A tyrosine in a loop of the target, an S1 RNA-binding domain-containing protein from Coprobacillaceae, offers an aromatic ring and a hydroxyl to an approaching antibody. The rest of the site lies mostly on neighboring strands. All structures and binding outcomes here are computed, with no experimental measurement behind them.

The target sequence is: MEHRVKVGDIIDVTITGIQPYGAFASLPDHSSGLIHISEISDKFVRSVESFVHVGESIRVKVIDIDEVTHQAKLSLKAMHSAKESTKRA

The starting antibody Fv is: VH: QVQLVQSGAEVKKPGASVKVSCKASGYNFTLHPIHWVRQAPGQGLEWMGWILFLFNLKNYAQKFQGRVTMTRDTSISTAYMELSRLRSDDTAVYYCARLVESGPWPDGDNGDYWGQGTLVTVSS VL: DIQMTQSPSSLSASVGDRVTITCRASQSVSSYLNWYQQKPGKAPKLLIYAASNLESGVPSRFSGSGSGTDFTLTISSLQPEDFATYYCQQDYTMSYTFGQGTKVEIK

Co-folded model of the target and the binder:
């Protein structure tokens, strides 16, 4: 069974690493992804580790994918933007 | 095993540009940033910036903003550092490195690895 | 940018001496402070990461301590192979900074 994530997907990911610029995650298709610090919240974020922890499962939106590596750019804040867009439609 | 292999020494005139390559092997190049650090003769280490292959994320030292460009080529696991408008005080050995970083890595690989260095000489 | 200031800039010591090098950050870097050794013509070599953790393969005579703004590298009994230049480096922010270096010479 092949399951490939694509831009726009809303998925649960597992946090696998934390760095000053973002959090690494494991996706359902076993690929890796990154939640950049700018994608955590619309509000000021002092540090990534204040918002997520290794081993945590969180729901995120896929906002970009590298077509060569199939690694995903993930957004926690876009979950709010997606809900906002749906309400306005 | 992790290896970082750099391109050979270069001699440049002031005002020119130089592009140094760094080929990575033995690990997943996309998971770990490549840092560039230079050292002028008899001087200390000077951090220039990093590039994370994933989504081409970059951060440059303020001193080099506007003169440095870091790029990568996924197909050959290679990072590049280009420095433009060279001056004589840009003469240095340029290193690429995969540095140990705070926090856990997804692959558990938290080693510190340096390229052999590339001497760039800028003279008239 | 966070400025890293090492002290002393150079020192002379004898084999067997206890050597102490300090590093001060211009603002807190928590424990995100690394120590490197560099010999002439060679790339730097990591000794200590996260202020106090000894890198694999590094002799136990090397130790690191400190947090916040003040950090120390100690060589408990200096050996002939320890003549080198030592650098501290912060990785607390995304804009890394090295100290200016401390040259350790044989007396």
């Amino acid at each position: 069974m092949e399951h490939r994530v694509k831009v726009g997907d809303i998925i649960d990911v597992t946090i696998t690493g934390i760095q000053p610029y973002g959090a690494f995650a494991s996706l359902p298709d076993h690929s890796s992804g990154l939640i950049h610090i700018s994608e955590i919240s619309d509000k000021f974020v002092r540090s990534v580790e204040s918002f997520v922890h290794v081993g945590e499962s969180i729901r995120v939106k896929v906002i970009d994918i590298d077509e060569v590596t199939h690694q995903a750019k993930l957004s926690l804040k876009a979950m709010h933007s997606a809900k906002e867009s749906t309400k306005r439609a | 095993q992790v290896q970082l292999v750099q391109s050979g020494a270069e001699v440049k005139k002031p005002g020119a540009s130089v592009k140094v390559s760094c080929k990575a092997s033995g690990y997943n190049f996309t998971l770990h940033p490549i840092h560039w650090v230079r050292q002028a003769p008899g001087q200390g280490l000077e951090w220039m910036g990093w590039i994370l292959f994933l989504f081409n994320l970059k951060n440059y030292a303020q001193k080099f903003q506007g003169r440095v460009t870091m790029t990568r080529d996924t197909s050959i696991s290679t990072a590049y550092m280009e420095l433009s408008r060279l001056r004589s005080d840009d003469t240095a050995v340029y290193y690429c490195a995969r540095l140990v970083e705070s926090g856990p890595w997804p692959d558990g690989d938290n080693g510190d690895y340096w390229g052999q260095g590339t001497l760039v000489t800028v003279s008239s | 940018d966070i400025q890293m200031t090492q002290s002393p800039s150079s020192l002379s010591a004898s084999v067997g001496d206890r050597v102490t090098i300090t590093c001060r950050a211009s603002q807190s870097v928590s424990s995100y402070l690394n120590w490197y050794q560099q010999k002439p013509g060679k790339a730097p070599k990591l000794l200590i990461y996260a202020a106090s953790n000894l890198e694999s393969g590094v002799p136990s005579r090397f130790s690191g301590s400190g947090s916040g703004t003040d950090f120390t590298l100690t060589i408990s009994s200096l050996q002939p192979e320890d003549f080198a230049t030592y650098y501290c480096q912060q990785d607390y922010t995304m804009s890394y900074t090295f100290g200016q270096g401390t040259k350790v010479e044989i007396k």

Numbering is sequential along each chain, and binder residues are marked heavy or light. That tyrosine, target Y21, touches heavy P33, W50 and L52 and light M94. Heavy CDR-H2 lies against the target stretch from D64 to K73, while CDR-H3 follows target T16 to Q19. Each variant is compared with the reference, the best design so far, which is initially the starting Fv.

With heavy F55Y and L57A, engagement with the target is predicted to fade sharply. In the reference, heavy F55 rests on target D64, I65, D66, Q71, A72 and K73, and heavy L57 on target H36. The variant has no reliable pose. The added hydroxyl may fit poorly, or alanine may be too short to reach the histidine.

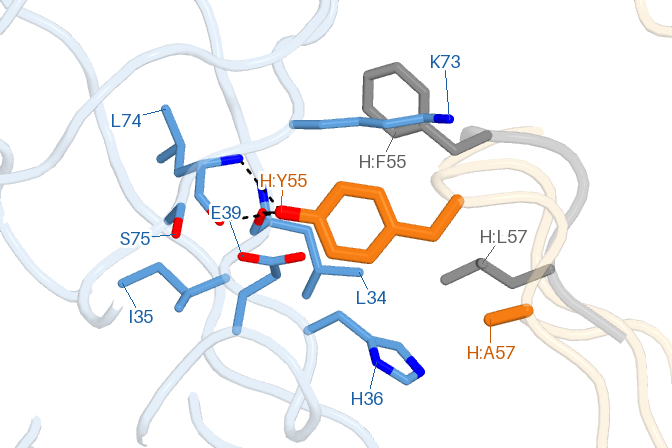
Heavy F55Y and L57A near target L34, H36 and K73, with old side chains gray, new ones orange and target residues blue. The close-ups each come from a single predicted structure, whose polar contacts are dashed; the text follows the consensus of the predictions, so the two can differ.

The predicted change in binding for heavy L31G and L54R is a large decrease. Heavy L31 only grazes target F24 and Q71, while heavy L54 sits against target Q71. The variant cannot be placed with confidence. Glycine may loosen CDR-H1, and arginine brings a long, charged side chain where a compact, nonpolar one sat.

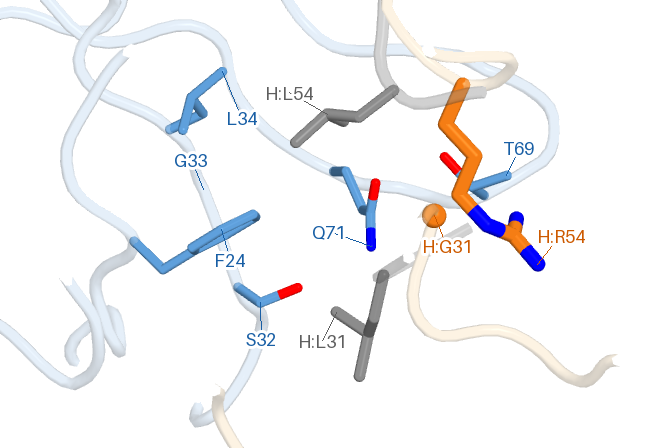
Heavy L31G and L54R near target F24, L34 and Q71.

Engagement by the heavy F55I and P104Y variant is predicted to stay about the same. Isoleucine trades the broad footprint of the ring for target L34 and K73. Heavy Y104 keeps proline's contact with target V54 and its backbone hydrogen bond to target I18, and adds one to target Q19. Heavy L54 gains contacts, while heavy T30 and G103 lose hydrogen bonds. Gains and losses may cancel, and the reference stays.

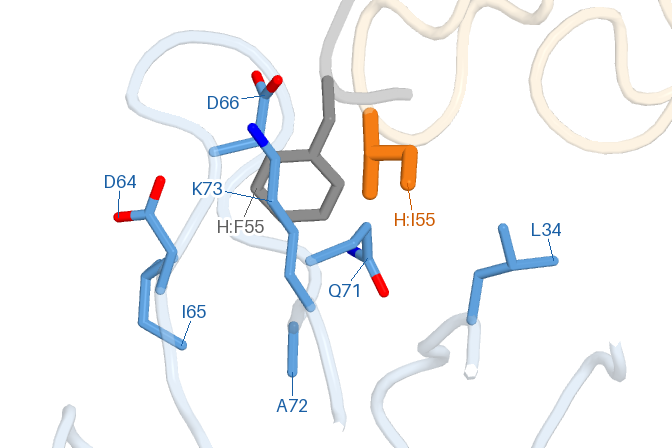
Heavy F55I near target L34, D64, D66 and K73.

Adding heavy P33L and L54I should make predicted binding weaker. The original residues lean on target Y21 and Q71, respectively, and the variant's pose is uncertain. Both replacements are nonpolar, so shape is the likelier problem: leucine lacks proline's rigidity, and isoleucine branches closer to the backbone than leucine.

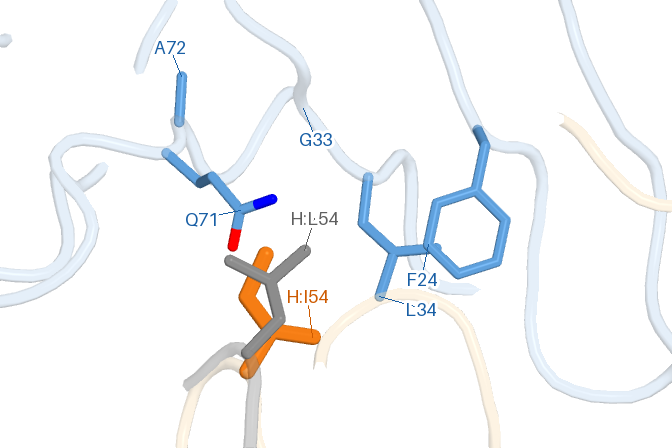
Heavy L54I near target F24, L34 and Q71.

For heavy L54W and F55I, predicted binding goes down. These neighbors share target Q71 in the reference, but no dependable pose shows what replaces those contacts. F55I is tolerated alongside P104Y, which casts suspicion on the bulky tryptophan without isolating it.

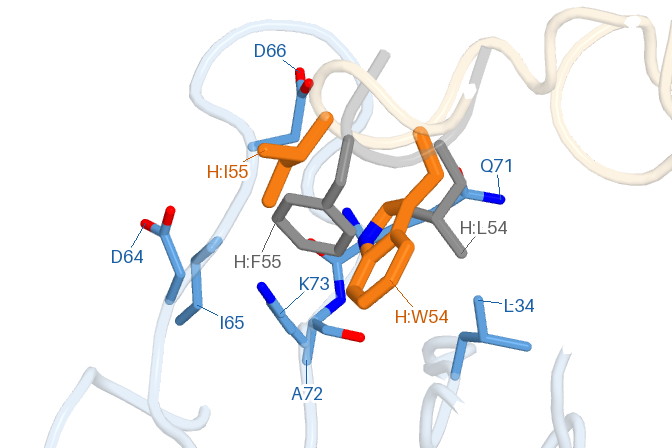
Heavy L54W and F55I near target L34, D66, Q71 and K73.

With heavy L31I and L57I, engagement with the target is predicted to intensify. Where heavy L31 only brushed the surface, isoleucine settles against target F24, and its backbone hydrogen-bonds to target Y21. Heavy I57 keeps the contact with target H36. A branched hydrocarbon suits a phenyl ring, so position 31 is the plausible source, though the mutations are not tested separately. Both enter the reference.

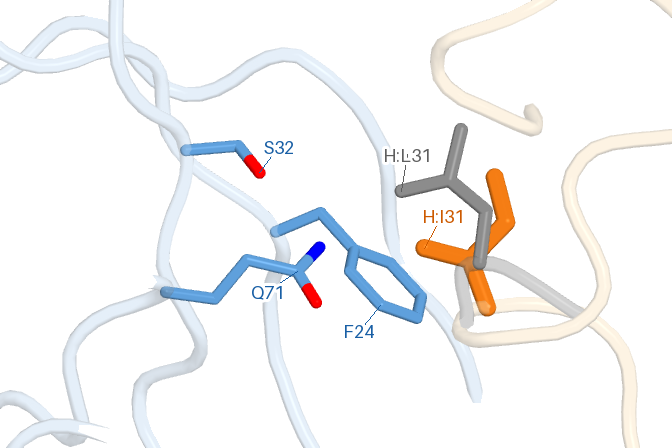
Heavy L31I near target F24, S32 and Q71.

The predicted change in binding for heavy L54P is a large decrease. Proline still touches target Q71 and adds target D66, but heavy I31 loses its contact with target F24. Proline restricts the backbone and removes its amide hydrogen, so it may distort CDR-H2 and disturb the packing next door.

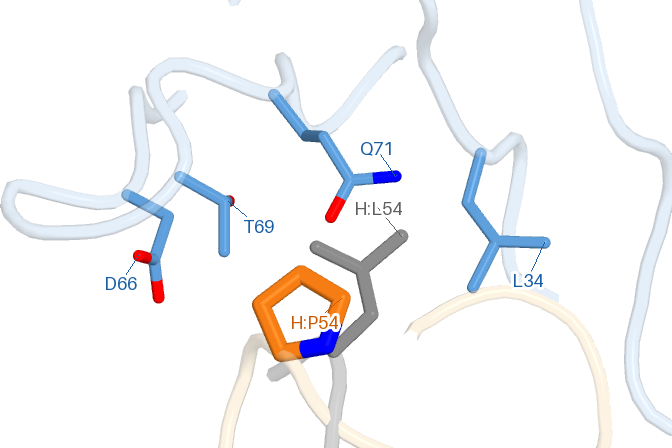
Heavy L54P near target L34, D66, T69 and Q71.

Engagement by the heavy L54V and F55S variant is predicted to wane markedly. Both side chains shrink, and no trustworthy pose emerges. Valine and serine probably cannot cover the surface around target Q71 and K73 that leucine and phenylalanine occupy.

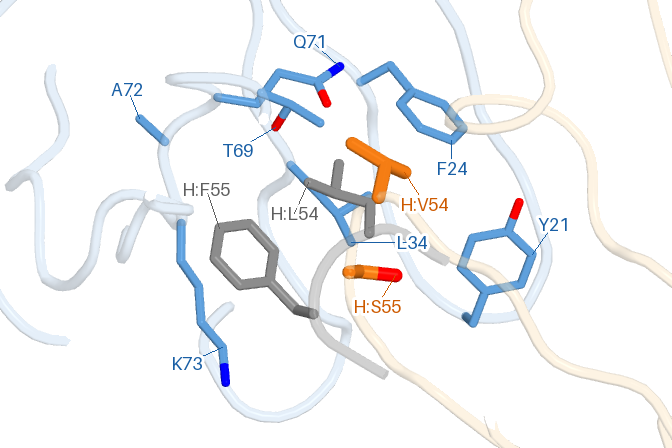
Heavy L54V and F55S, laid onto the reference pose, near target L34, Q71 and K73.

Adding heavy I31K and P106L should leave predicted binding about the same. Lysine still reaches target F24, but the backbone bond to target Y21 disappears. Heavy P106 lies on target T16, G17 and F24, whereas leucine lies on target T16 and V54 and bonds to the T16 backbone. Heavy L52 also gains target F24, and heavy E101 gains target Q19. One mutation may offset the other, and neither is kept here.

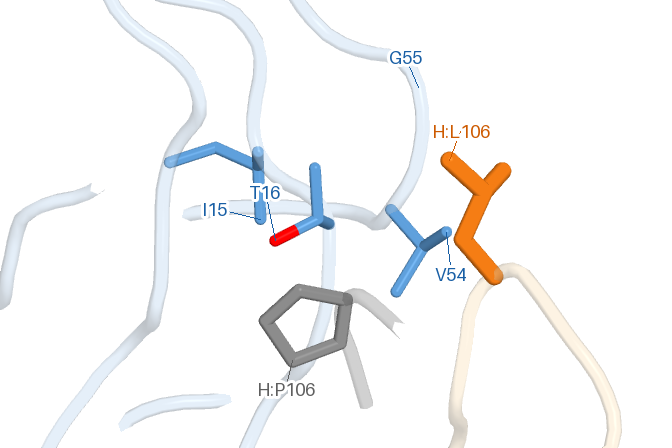
Heavy P106L near target T16, V54 and G55, with the old binder laid onto the new pose.

For heavy L54S and light M94V, predicted binding goes down steeply. Light M94 normally lies across target P20 and Y21, and heavy L54 against target Q71. The variant's placement is unresolved, but shortening both side chains plausibly weakens nonpolar packing in separate parts of the site.

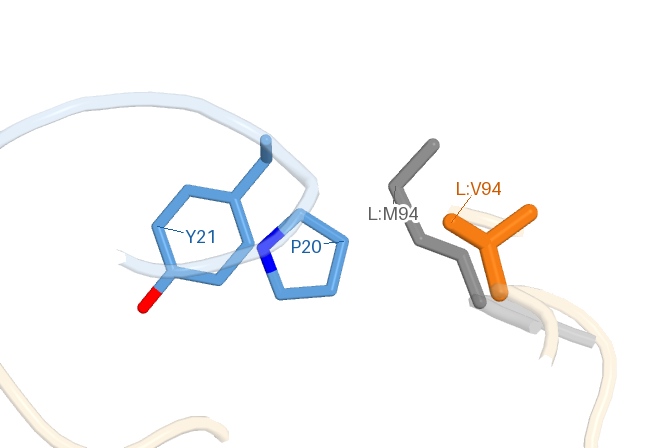
Light M94V, laid onto the reference pose, beside target P20 and Y21.

With heavy T30S and L54F, engagement with the target is predicted to fade. Serine hydrogen-bonds to target Q71, which threonine only skims in the current reference. Phenylalanine extends leucine's Q71 contact to target G33, L34 and A72, while heavy T74 leaves target V68. These contacts do not readily explain the decline, and they show that touching more need not mean fitting better.

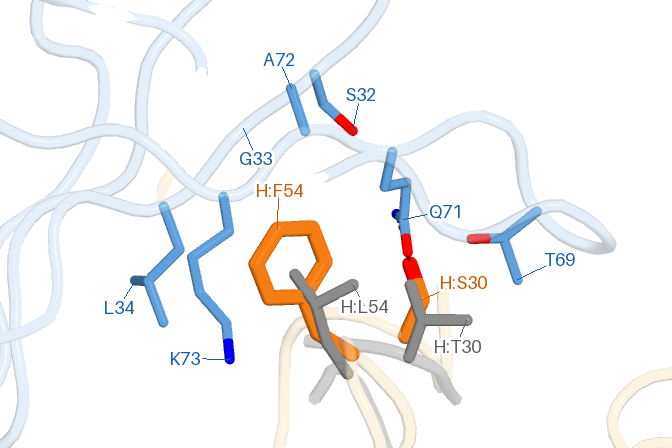
Heavy T30S and L54F near target G33, L34, Q71 and A72.

The predicted change in binding for heavy P33Y and G103Y is a large decrease. Heavy P33 nestles against target Y21, and heavy G103 passes lightly by target I18 and Q19. No convincing pose is found. Large rings may crowd these spots, and CDR-H3 may need glycine's flexibility.

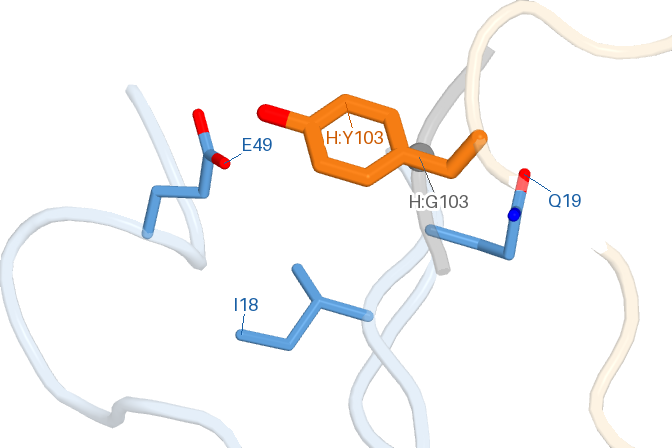
Heavy G103Y, laid onto the reference pose, near target I18, Q19 and E49.

Engagement by the heavy F55P variant is predicted to wane. The antibody adopts a different pose, with proline on target T14, away from the D64 to K73 stretch that phenylalanine covers. Losing the ring and constraining the backbone probably both help to unseat CDR-H2.

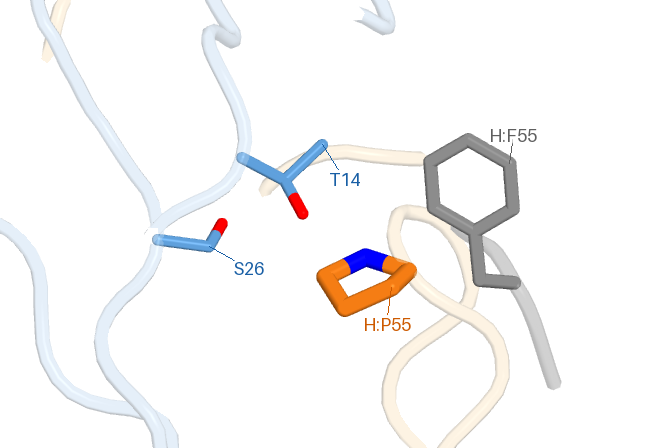
Heavy F55P near target T14 and S26, with the old binder laid onto the new pose.

Adding heavy L52V and F55D should make predicted binding much weaker. Valine shortens a side chain that reaches target Y21, and aspartate puts a negative charge where the ring meets the acidic target D64 and D66. Repulsion and lost packing are reasonable guesses, since the pose is too uncertain to inspect.

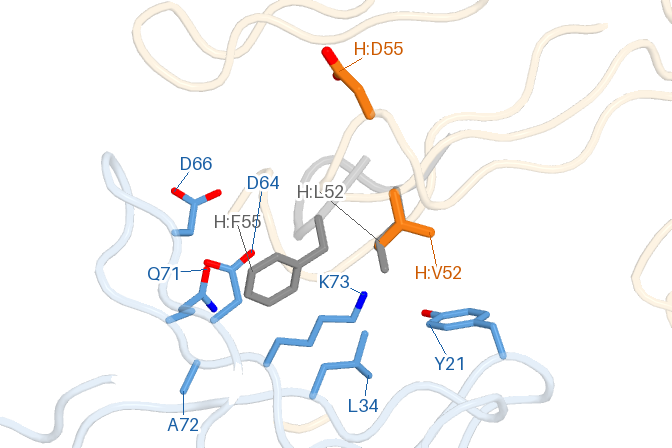
Heavy L52V and F55D, laid onto the reference pose, near target Y21, D64, D66 and K73.

For heavy P104H and light Y32S, predicted binding goes up. Histidine keeps the backbone bond to target I18 and the contact with target V54, though not proline's packing on I18. Light position 32 makes no lasting target contact before or after. The contacts leave the gain unexplained, and neither mutation can take sole credit. Both join the reference.

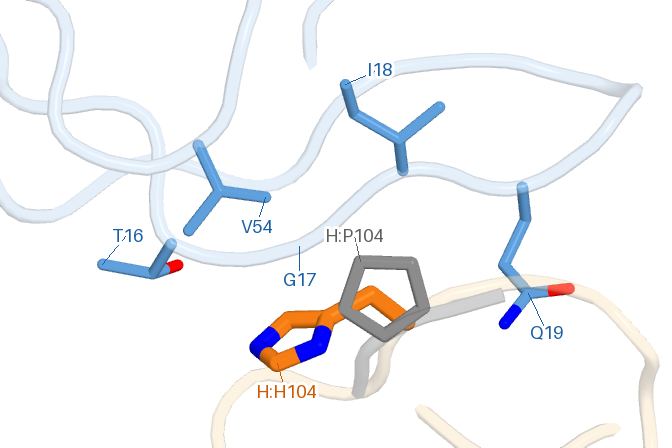
Heavy P104H near target I18, Q19 and V54.

With heavy P106L alone, engagement with the target is predicted to intensify. Leucine again gives up target G17 and F24, reaches target V54, and hydrogen-bonds backbone to backbone with target T16. Unlike proline, it has an amide hydrogen to donate, which probably helps CDR-H3 pair with the strand. Heavy W105 shifts from target Q19 to T16 and G17, and heavy L52 gains target F24. The mutation is carried forward. Its earlier neutral result may reflect I31K or the different background.

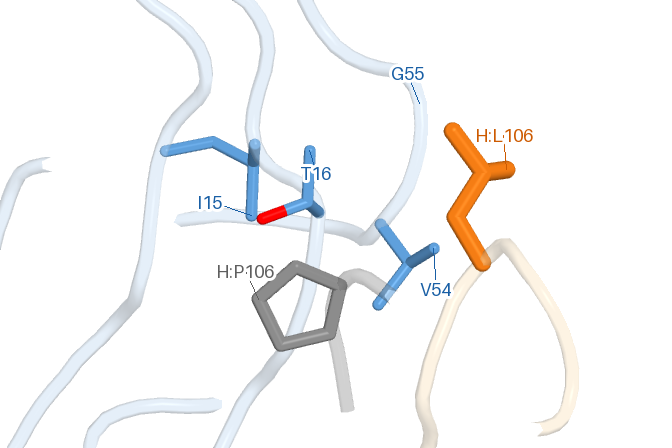
Heavy P106L near target I15, T16 and V54, with the old binder laid onto the new pose.

The predicted change in binding for heavy N28I and W105Y is a large decrease. Tryptophan covers target T16, G17 and F24, whereas tyrosine makes only a glancing contact with target Q19. Heavy position 28 loses a faint contact with target S32. The missing indole is the likelier cause, since its broad face can lie over a glycine and still reach the phenylalanine.

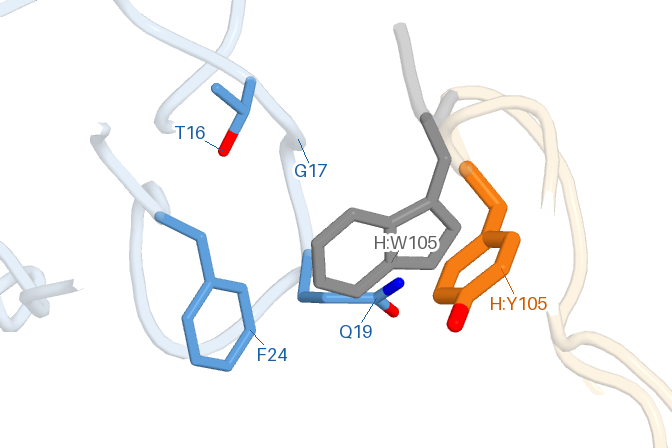
Heavy W105Y near target T16, G17, Q19 and F24.

Engagement by the heavy P33E and S102G variant is predicted to wane. Glutamate keeps proline's contact with target Y21 and adds a hydrogen bond, while glycine drops serine's weak contacts with target Q19 and P20. Heavy N28 and H104 also gain hydrogen bonds, but heavy F55 loses target D64, I65 and Q71. The new polar contacts apparently fail to repay that lost packing.

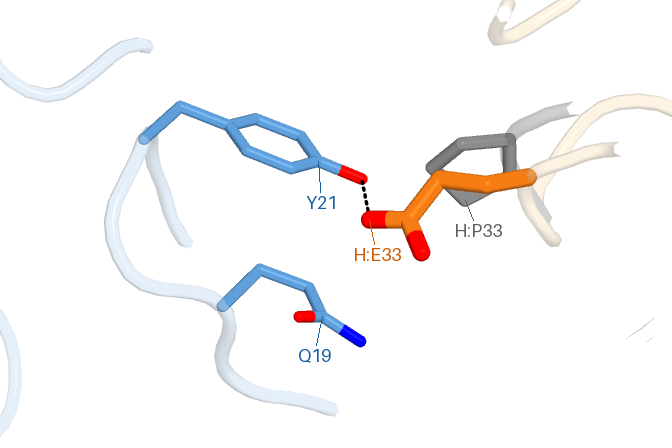
Heavy P33E beside target Q19 and Y21.

The best design overall carries heavy L31I, L57I, P104H and P106L with light Y32S. It is predicted to bind far better than the start, with a confidently modelled interface.

Its sequence is: VH: QVQLVQSGAEVKKPGASVKVSCKASGYNFTIHPIHWVRQAPGQGLEWMGWILFLFNIKNYAQKFQGRVTMTRDTSISTAYMELSRLRSDDTAVYYCARLVESGHWLDGDNGDYWGQGTLVTVSS VL: DIQMTQSPSSLSASVGDRVTITCRASQSVSSSLNWYQQKPGKAPKLLIYAASNLESGVPSRFSGSGSGTDFTLTISSLQPEDFATYYCQQDYTMSYTFGQGTKVEIK

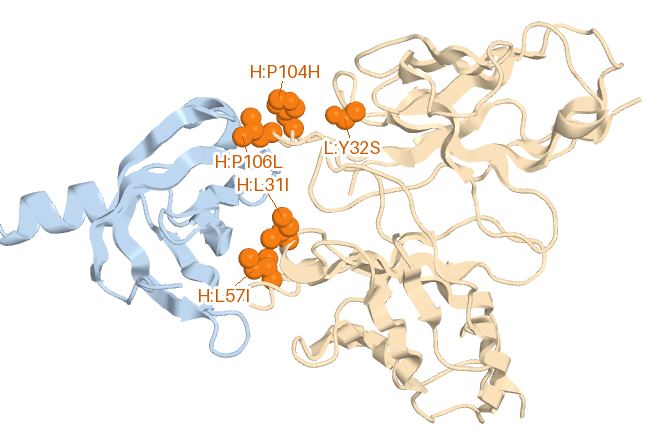
The final complex, with the target pale blue, the binder pale orange and side chains that differ from the start as orange spheres.

For this target, the predictions favor nonpolar packing around its aromatic residues. Target Y21 is held by heavy P33, W50 and L52 and light M94, and target F24 by heavy I31, L52 and W105. Along target T16 to Q19, they favor backbone hydrogen bonds from heavy G103, H104 and L106, with tryptophan at 105 covering the strand. Heavy position 104 accommodates several side chains, while leucine is preferred to proline at 106.

Around target Q71, the predictions favor a hydrogen bond from heavy T30, leucine at heavy 54 and phenylalanine at heavy 55, although isoleucine at 55 is tolerated in one combination. Heavy I57 supplies a nonpolar partner for target H36. Proline at heavy 54 or 55 is the clearest thing to avoid. Every variant replacing heavy L54, P33 or W105 fares worse, as do those with a small polar or acidic residue at heavy 55, though most of that evidence comes from paired mutations. Extra hydrogen bonds appear to be a poor trade when they cost established packing.